Changing a nanobody against an SLH domain-containing protein

The target is an SLH domain-containing protein from unclassified Candidatus Gracilibacteria, possibly just one domain of it.

Target sequence: MGITSRLEDNTTRQELVYMILAFLNKILKKNLNINNLKNAGVWNGQRPNDKVTGYEFTLMINKTKEVYKLK

Starting nanobody: QVQLVESGGGLVQAGGSLRLSCAASGRTDSIFQTGWFRQAQGKEREFVATIFSPGGLTYYTNSVKGRFTISRDDATNTVYLQMNSLKPEDTAIYYCAASVEFNFGFLSRPDDYDYWGQGTQVTVSS

Predicted structure:
Amino acid sequence: MGITSRLEDNTTRQELVYMILAFLNKILKKNLNINNLKNAGVWNGQRPNDKVTGYEFTLMINKTKEVYKLK
Amino acid sequence: QVQLVESGGGLVQAGGSLRLSCAASGRTDSIFQTGWFRQAQGKEREFVATIFSPGGLTYYTNSVKGRFTISRDDATNTVYLQMNSLKPEDTAIYYCAASVEFNFGFLSRPDDYDYWGQGTQVTVSS
């Protein structure tokens, strides 16, 4: 099992943050909600229906790795 | 290892409905996305819909939005494709596929999927 990333043109910013939340809860067995991700700086709540850019994806993933000590 | 078996295909008149099933067995807890693809005679296999295992997010190709619904039953490890308002251009062999790597994003290319079923024929008559 690994973490891979493929951005199709159709993933929104809100969808990505829920995928991150699902990974943290299902794979890493955390018990987190969206407010935990906001407080940690992973998600800012803005433009939820905009498609995520590659730059935004990288920032959110890197912040997630930093906060939750992932490699 | 994951095994996938499709069922539910058949012959139906235009405007009709079919429900396809994709029953998964083996290491089903390793599945993170399950998708449906279809291949019409003389064409390449094309993406239809996918469902993200955690959280149940879904994504559809434009030509089936509003007519097809992908869903998952965790108790039976089965993914469904409810196909309504069928058209002759929906005629194809339908394949289910599973990705066992967690991905951030919807997977719409056949090479993104690790395991495949054998396919089930759907024929829509005019």
């Amino acid at each position: 099992m690994g973490i891979t990333s493929r951005l199709e043109d159709n993933t929104t910013r809100q969808e990505l943050v829920y995928m991150i939340l699902a990974f943290l809860n299902k794979i890493l067995k955390k018990n987190l909600n969206i407010n935990n991700l906001k407080n940690a700086g992973v998600w800012n709540g803005q433009r939820p229906n905009d498609k995520v850019t590659g730059y935004e994806f990288t920032l959110m993933i890197n912040k997630t790795k930093e906060v939750y000590k992932l490699k | 290892q994951v095994q996938l078996v499709e069922s539910g295909g058949g012959l139906v008149q235009a405007g009709g409905s079919l429900r396809l099933s994709c029953a998964a067995s083996g290491r089903t807890d390793s599945i993170f996305q399950t998708g449906w693809f279809r291949q019409a005679q003389g064409k390449e296999r094309e993406f239809v819909a996918t469902i993200f295992s955690p959280g149940g997010l879904t994504y559809y190709t434009n030509s089936v939005k509003g007519r097809f619904t992908i869903s998952r039953d965790d108790a039976t490890n089965t993914v469904y494709l409810q196909m309504n308002s069928l058209k002759p251009e929906d005629t194809a062999i339908y394949y289910c596929a599973a990705s066992v790597e967690f991905n951030f994003g919807f997977l719409s290319r056949p090479d993104d999927y690790d395991y495949w079923g054998q396919g089930t024929q759907v024929t829509v008559s005019s």

The starting design, a 126-residue VHH, has no reliably predicted position on the target. All structures and binding effects here come from a predictive model, not from experiments. Numbering is sequential along each chain rather than by an antibody scheme. Each round changes the parent, the best design so far, and all changes are in the binder.

Round 1. What do F32W in CDR1 and G105E in CDR3 do together? Prediction: they are expected to hurt. One enlarges an aromatic ring and the other adds a negative charge, but neither design has a trustworthy pose, so contacts cannot say why. The parent stays.

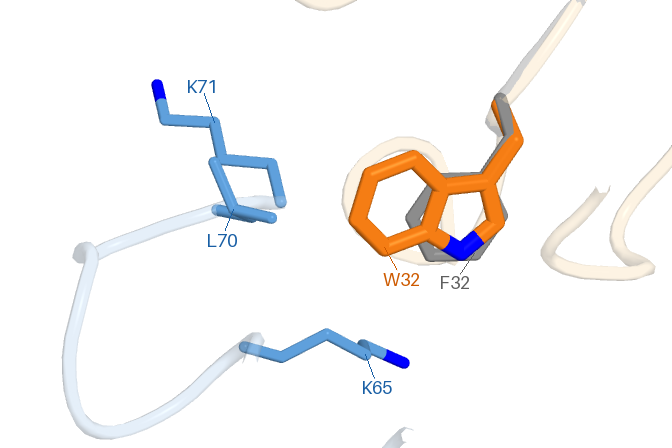
F32W near target Lys65, Leu70 and Lys71, with the old binder overlaid on the new pose; close-ups show the old side chain gray, the new one orange and target residues blue. Only one of the repeated predictions is pictured each time, with dashes for its possible hydrogen bonds; the text counts only contacts that most of the models share.

Round 2. How does F106Y in CDR3 fare? Prediction: it comes out behind and is dropped. The added hydroxyl makes the ring more polar, but its surroundings are uncertain before and after.

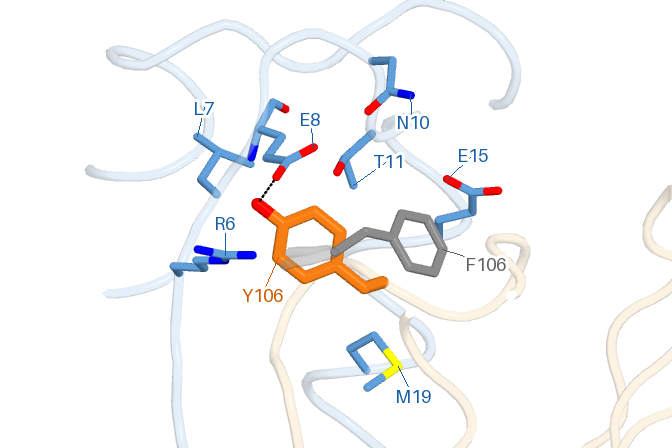
F106Y with target Arg6, Glu8, Asn10, Thr11, Glu15 and Met19.

Round 3. What follows from F52Y in CDR2 with S108P in CDR3? Prediction: affinity decreases, and the parent stays. One ring gains a hydroxyl and one loop is stiffened. With the pose still unresolved, either could be responsible.

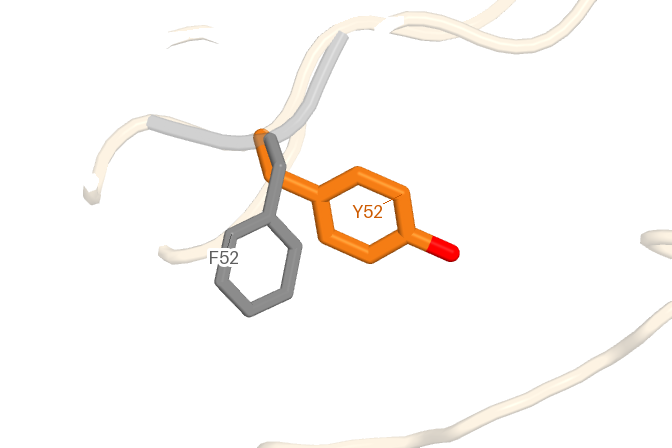
F52Y with the old binder overlaid on the new pose and no target residue close enough to draw.

Round 4. How do I31F in CDR1 and G105P in CDR3 compare with the parent? Prediction: they fall behind and are discarded. The pair adds aromatic bulk and restricts a flexible backbone, with no dependable contacts to explain the loss.

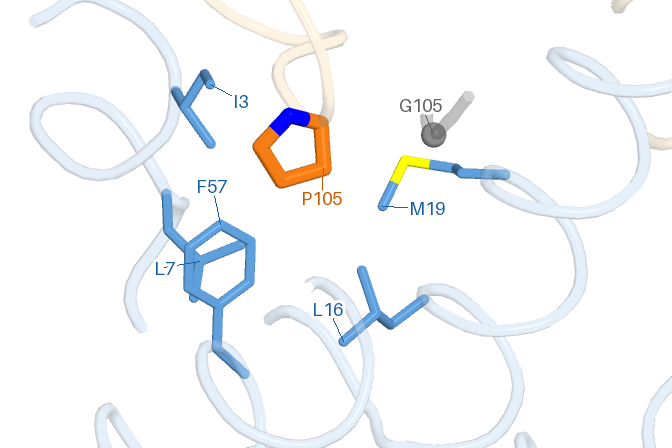
G105P near target Ile3, Leu7, Leu16, Met19 and Phe57, with the old binder overlaid on the new pose.

Round 5. What about F32G in CDR1 and L57P in CDR2? Prediction: the pair is expected to hurt and is not kept. Both remove hydrophobic surface and alter backbone freedom, though the binder's placement remains too uncertain to tell which matters.

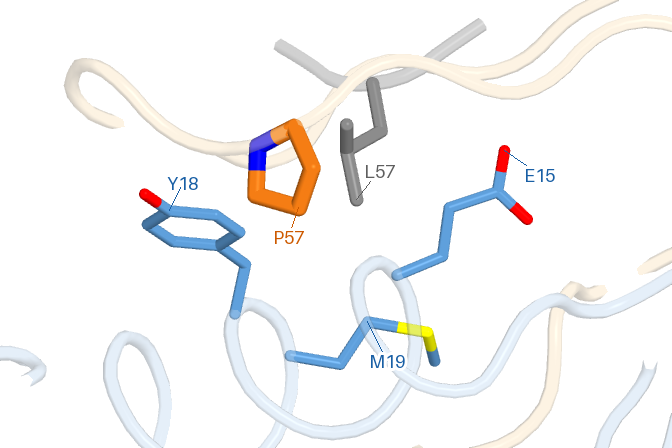
L57P with target Glu15, Tyr18 and Met19.

Round 6. What is the effect of R109N in CDR3? Prediction: affinity decreases, so Arg109 stays. A long, positive side chain becomes short and neutral, but there is no credible interface to interpret.

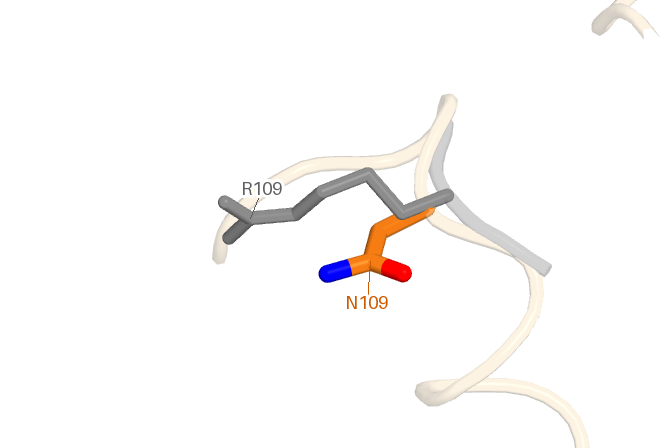
R109N with the old binder overlaid on the new pose and no target residue in range.

Round 7. Where do D29Y in CDR1 and D112T in CDR3 leave the design? Prediction: behind the parent, which stays. Removing two negative charges does not settle the pose, and the cause of the decline is unclear.

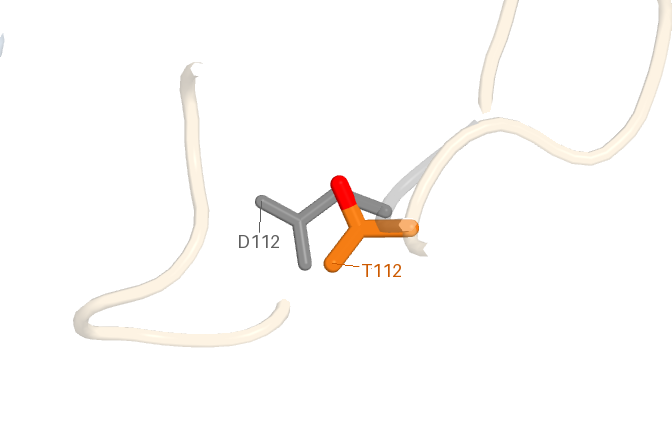
D112T with the old binder overlaid on the new pose and no target residue nearby.

Round 8. What does F102L in CDR3 do? Prediction: it is expected to hurt, so Phe102 stays. Leucine is hydrophobic but lacks the broad ring, which may matter, although neither design is placed well enough to show it.

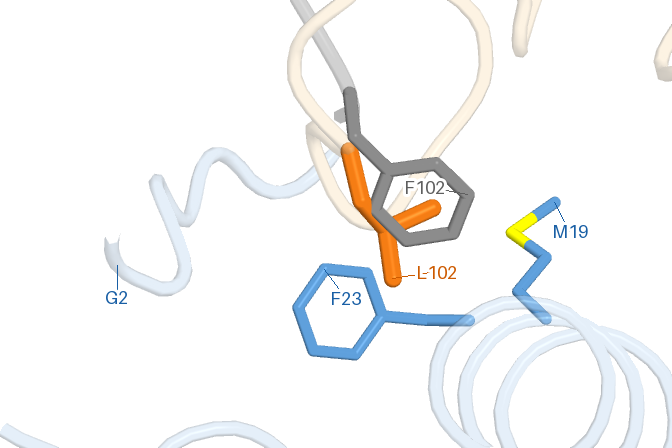
F102L with target Gly2, Met19 and Phe23.

Round 9. How do F52N and Y59R, both in CDR2, fare? Prediction: affinity decreases, and both are dropped. Two aromatics give way to a polar and a charged residue, and the unsettled pose offers no explanation.

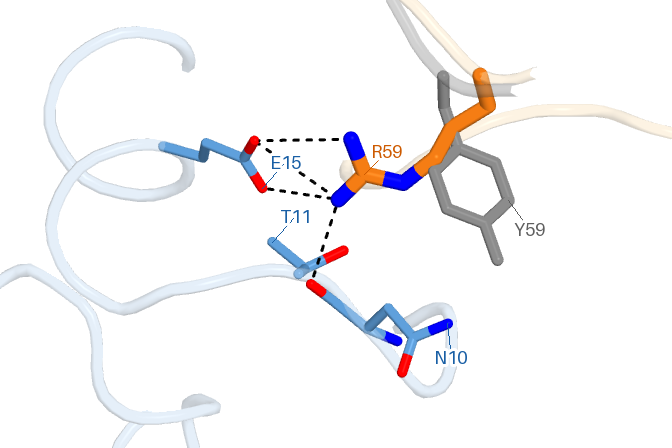
Y59R with target Asn10, Thr11 and Glu15.

Round 10. What happens with G55A in CDR2? Prediction: it comes out ahead and becomes the parent. The binder now has a credible pose, with Ala55 grazing target Tyr18. So light a contact hardly explains the gain; alanine may also steady the loop by allowing fewer backbone shapes than glycine.

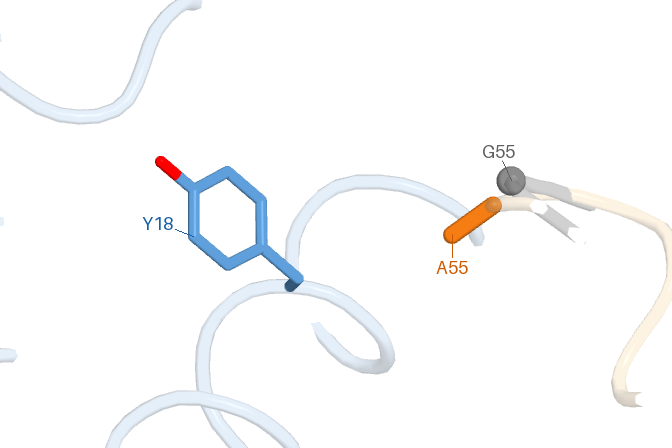
G55A with target Tyr18.

Round 11. What do P54G in CDR2 and R109G in CDR3 do together? Prediction: affinity decreases sharply, and the parent stays. Binder Pro54 rests against target Lys26 in the parent, while binder Arg109 lies near the similarly charged target Arg6. With two glycines, the pose becomes uncertain. Lost packing or looser loops may outweigh any relief from repulsion.

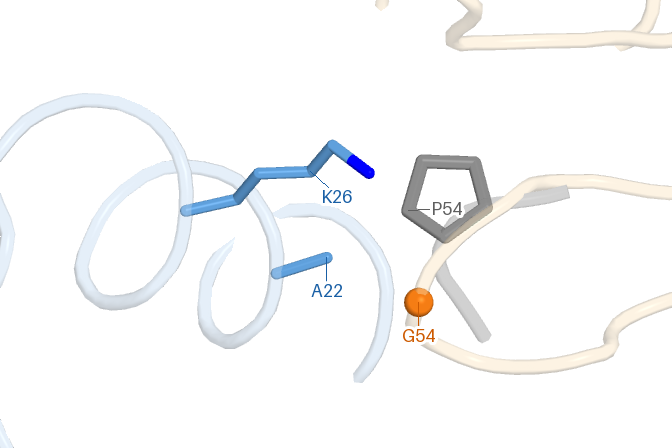
P54G with target Ala22 and Lys26.

Round 12. How about P54D in CDR2 with F104L in CDR3? Prediction: they are expected to hurt and are discarded. In the parent, binder Phe104 nestles among target Ile3, Ser5, Leu16, Met19, Ile20, Phe23, Phe57 and Ile61, a largely hydrophobic pocket. The variant has no reliable pose. Leucine may underfill the pocket, but replacing Pro54 could equally be responsible, even though aspartate might seem suited to target Lys26.

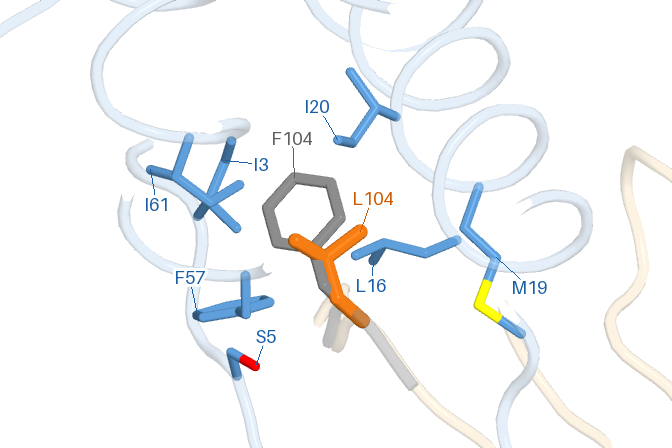
F104L with target Ile3, Ser5, Leu16, Met19, Ile20, Phe57 and Ile61.

Round 13. What does G56T in CDR2 do? Prediction: affinity is about unchanged, and the parent stays. Neither residue makes lasting contact with the target. Elsewhere, binder Ser108 loses its hydrogen bond to target Glu8, suggesting that this bond contributes little.

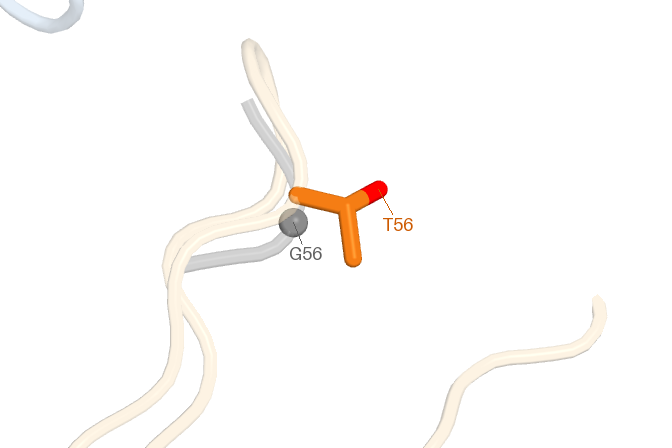
G56T with no target residue close enough to draw.

Round 14. What follows from V100T and L107P, both in CDR3? Prediction: affinity increases, and both are carried forward. Position 100 has no persistent target contact either way, and Pro107 gives up leucine's faint contacts with target Arg6 and Glu8. Elsewhere, binder Pro54 settles against target Ala22 and binder Phe106 against target Asn10, while hydrogen bonds from binder Tyr59 to Asn10 and binder Ser108 to Glu8 disappear. A reshaped CDR3 may seat the binder better, but neither change can be credited alone.

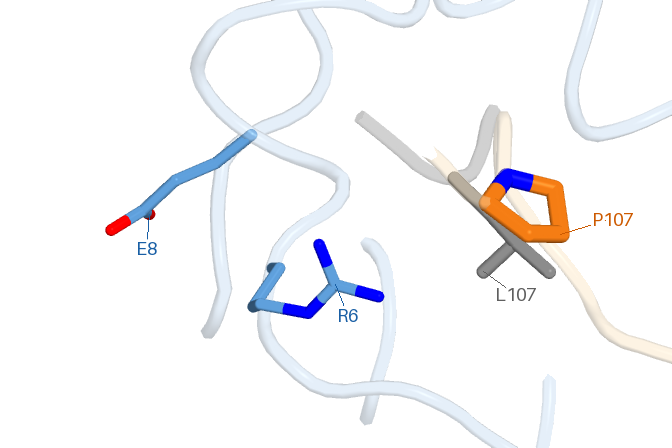
L107P with target Arg6 and Glu8.

Round 15. How does T58I in CDR2 fare? Prediction: it comes out far behind and is dropped. Binder Thr58 only brushes target Glu15, yet with isoleucine the model can no longer place the binder reliably. That contact does not explain so large a loss; threonine's hydroxyl or smaller size may support the loop's shape.

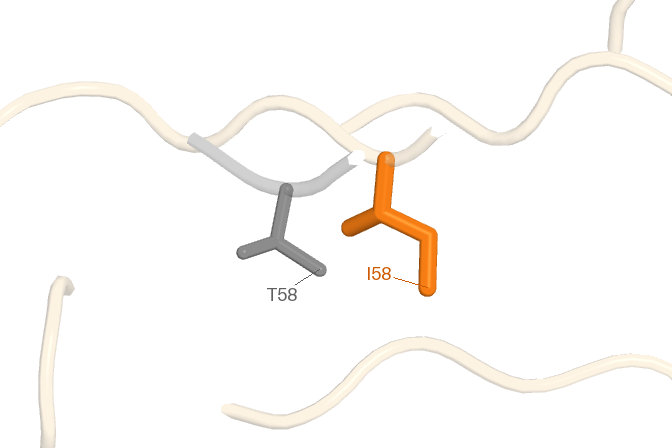
T58I with no target residue in range.

Round 16. What is the effect of G105W with S108T, both in CDR3? Prediction: they are expected to help, and join the parent. Binder Gly105 only skims target Thr4, Leu7, Thr11 and Met19, whereas Trp105 lies against target Ser5 and Arg6. Position 108 trades a light touch on Arg6 for one on target Asn10. The new ring is a plausible source of the gain, though this round cannot separate the changes.

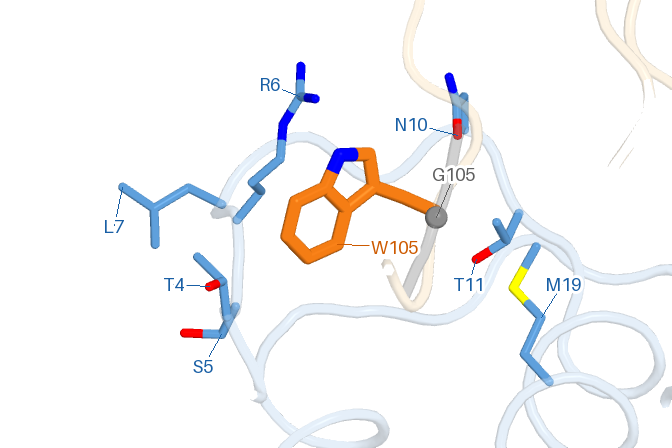
G105W with target Thr4, Ser5, Arg6, Leu7, Asn10, Thr11 and Met19.

Round 17. What does W105G do with Thr108 left in place? Prediction: affinity decreases, so Trp105 stays. Packing against target Ser5 and Arg6 gives way to glancing contacts with Leu7, Thr11 and Met19. This isolates a benefit from tryptophan, probably because its broad ring covers the target loop and suits arginine's long, flat-tipped side chain.

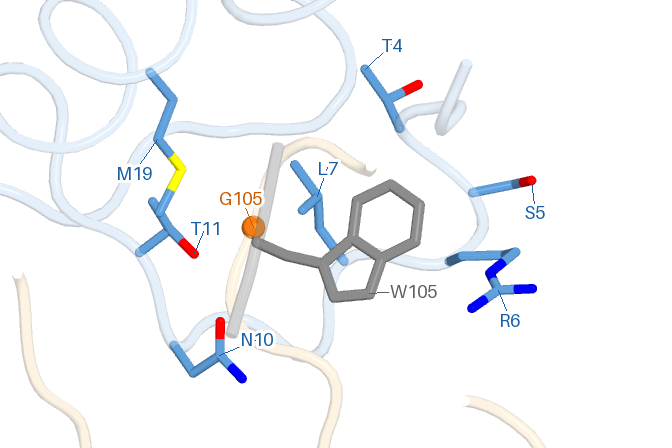
W105G with target Thr4, Ser5, Arg6, Leu7, Asn10, Thr11 and Met19.

Round 18. What happens with F52Y alone, in CDR2? Prediction: it is expected to hurt greatly and is discarded. Binder Phe52 sits against target Met19 and Ala22, but tyrosine keeps only Met19. This nonpolar patch of helix may offer the hydroxyl neither room nor a partner.

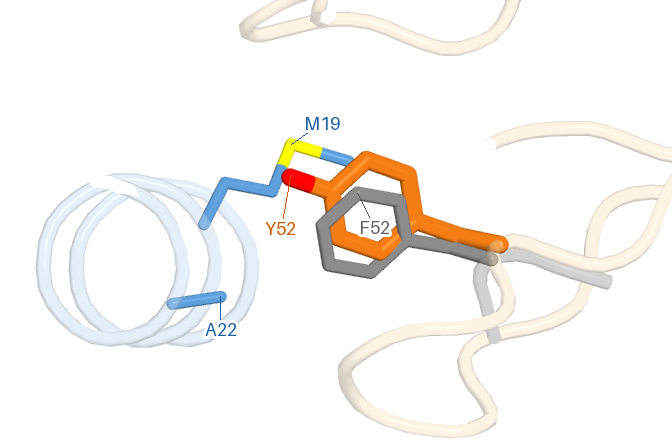
F52Y with target Met19 and Ala22.

Round 19. How do F52W in CDR2 and R109G in CDR3 fare together? Prediction: they come out far behind, and the parent stays. Binder Trp52 retains contact with target Met19 and Ala22, and Gly109 removes the positive charge near target Arg6, so the contacts do not explain the loss. The larger ring may fit poorly, or glycine may loosen CDR3.

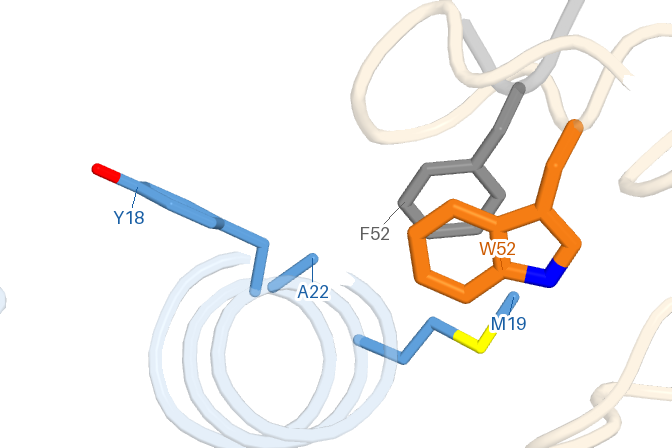
F52W with target Tyr18, Met19 and Ala22.

The best design is the one from round 16, carrying G55A, V100T, G105W, L107P and S108T. It comes out far ahead of the start in the prediction, with a confidently modelled interface.

Final sequence: QVQLVESGGGLVQAGGSLRLSCAASGRTDSIFQTGWFRQAQGKEREFVATIFSPAGLTYYTNSVKGRFTISRDDATNTVYLQMNSLKPEDTAIYYCAASTEFNFWFPTRPDDYDYWGQGTQVTVSS

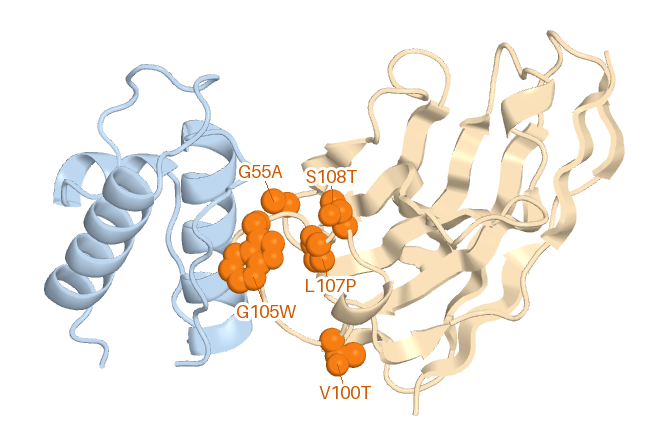
The final complex, with the target pale blue, the binder pale orange and side chains that differ from the start as orange spheres.

The predictions favor aromatic and other nonpolar side chains against this target's hydrophobic helical surface. Binder Phe104 fills the pocket of target Ile3, Leu16, Met19, Ile20, Phe23 and Phe57. Binder Phe102 covers target Ala22, Phe23 and Ile27, and binder Phe32 also meets Ile27. From CDR2, Phe52 rests on target Met19 and Ala22, Pro54 on Ala22, and Leu57 on Glu15 and Met19.

Along the target's more polar loop, the predictions favor large rings: binder Trp105 against Ser5 and Arg6, Tyr59 against Asn10, and Phe106 against Asn10 and Thr11. Phe106 also reaches target Glu15 and Met19, and makes a backbone hydrogen bond to Asn10. Alanine at binder position 55 and the Thr100–Pro107 pair are favored too, perhaps for loop shape.

The predictions argue against tyrosine at binder position 52, isoleucine at 58 and glycine at 105, and, on evidence from uncertain poses, leucine at 102 and tyrosine at 106. They also favor keeping binder Arg109 despite its nearness to target Arg6: every variant replacing it falls behind, though only R109N tests it alone.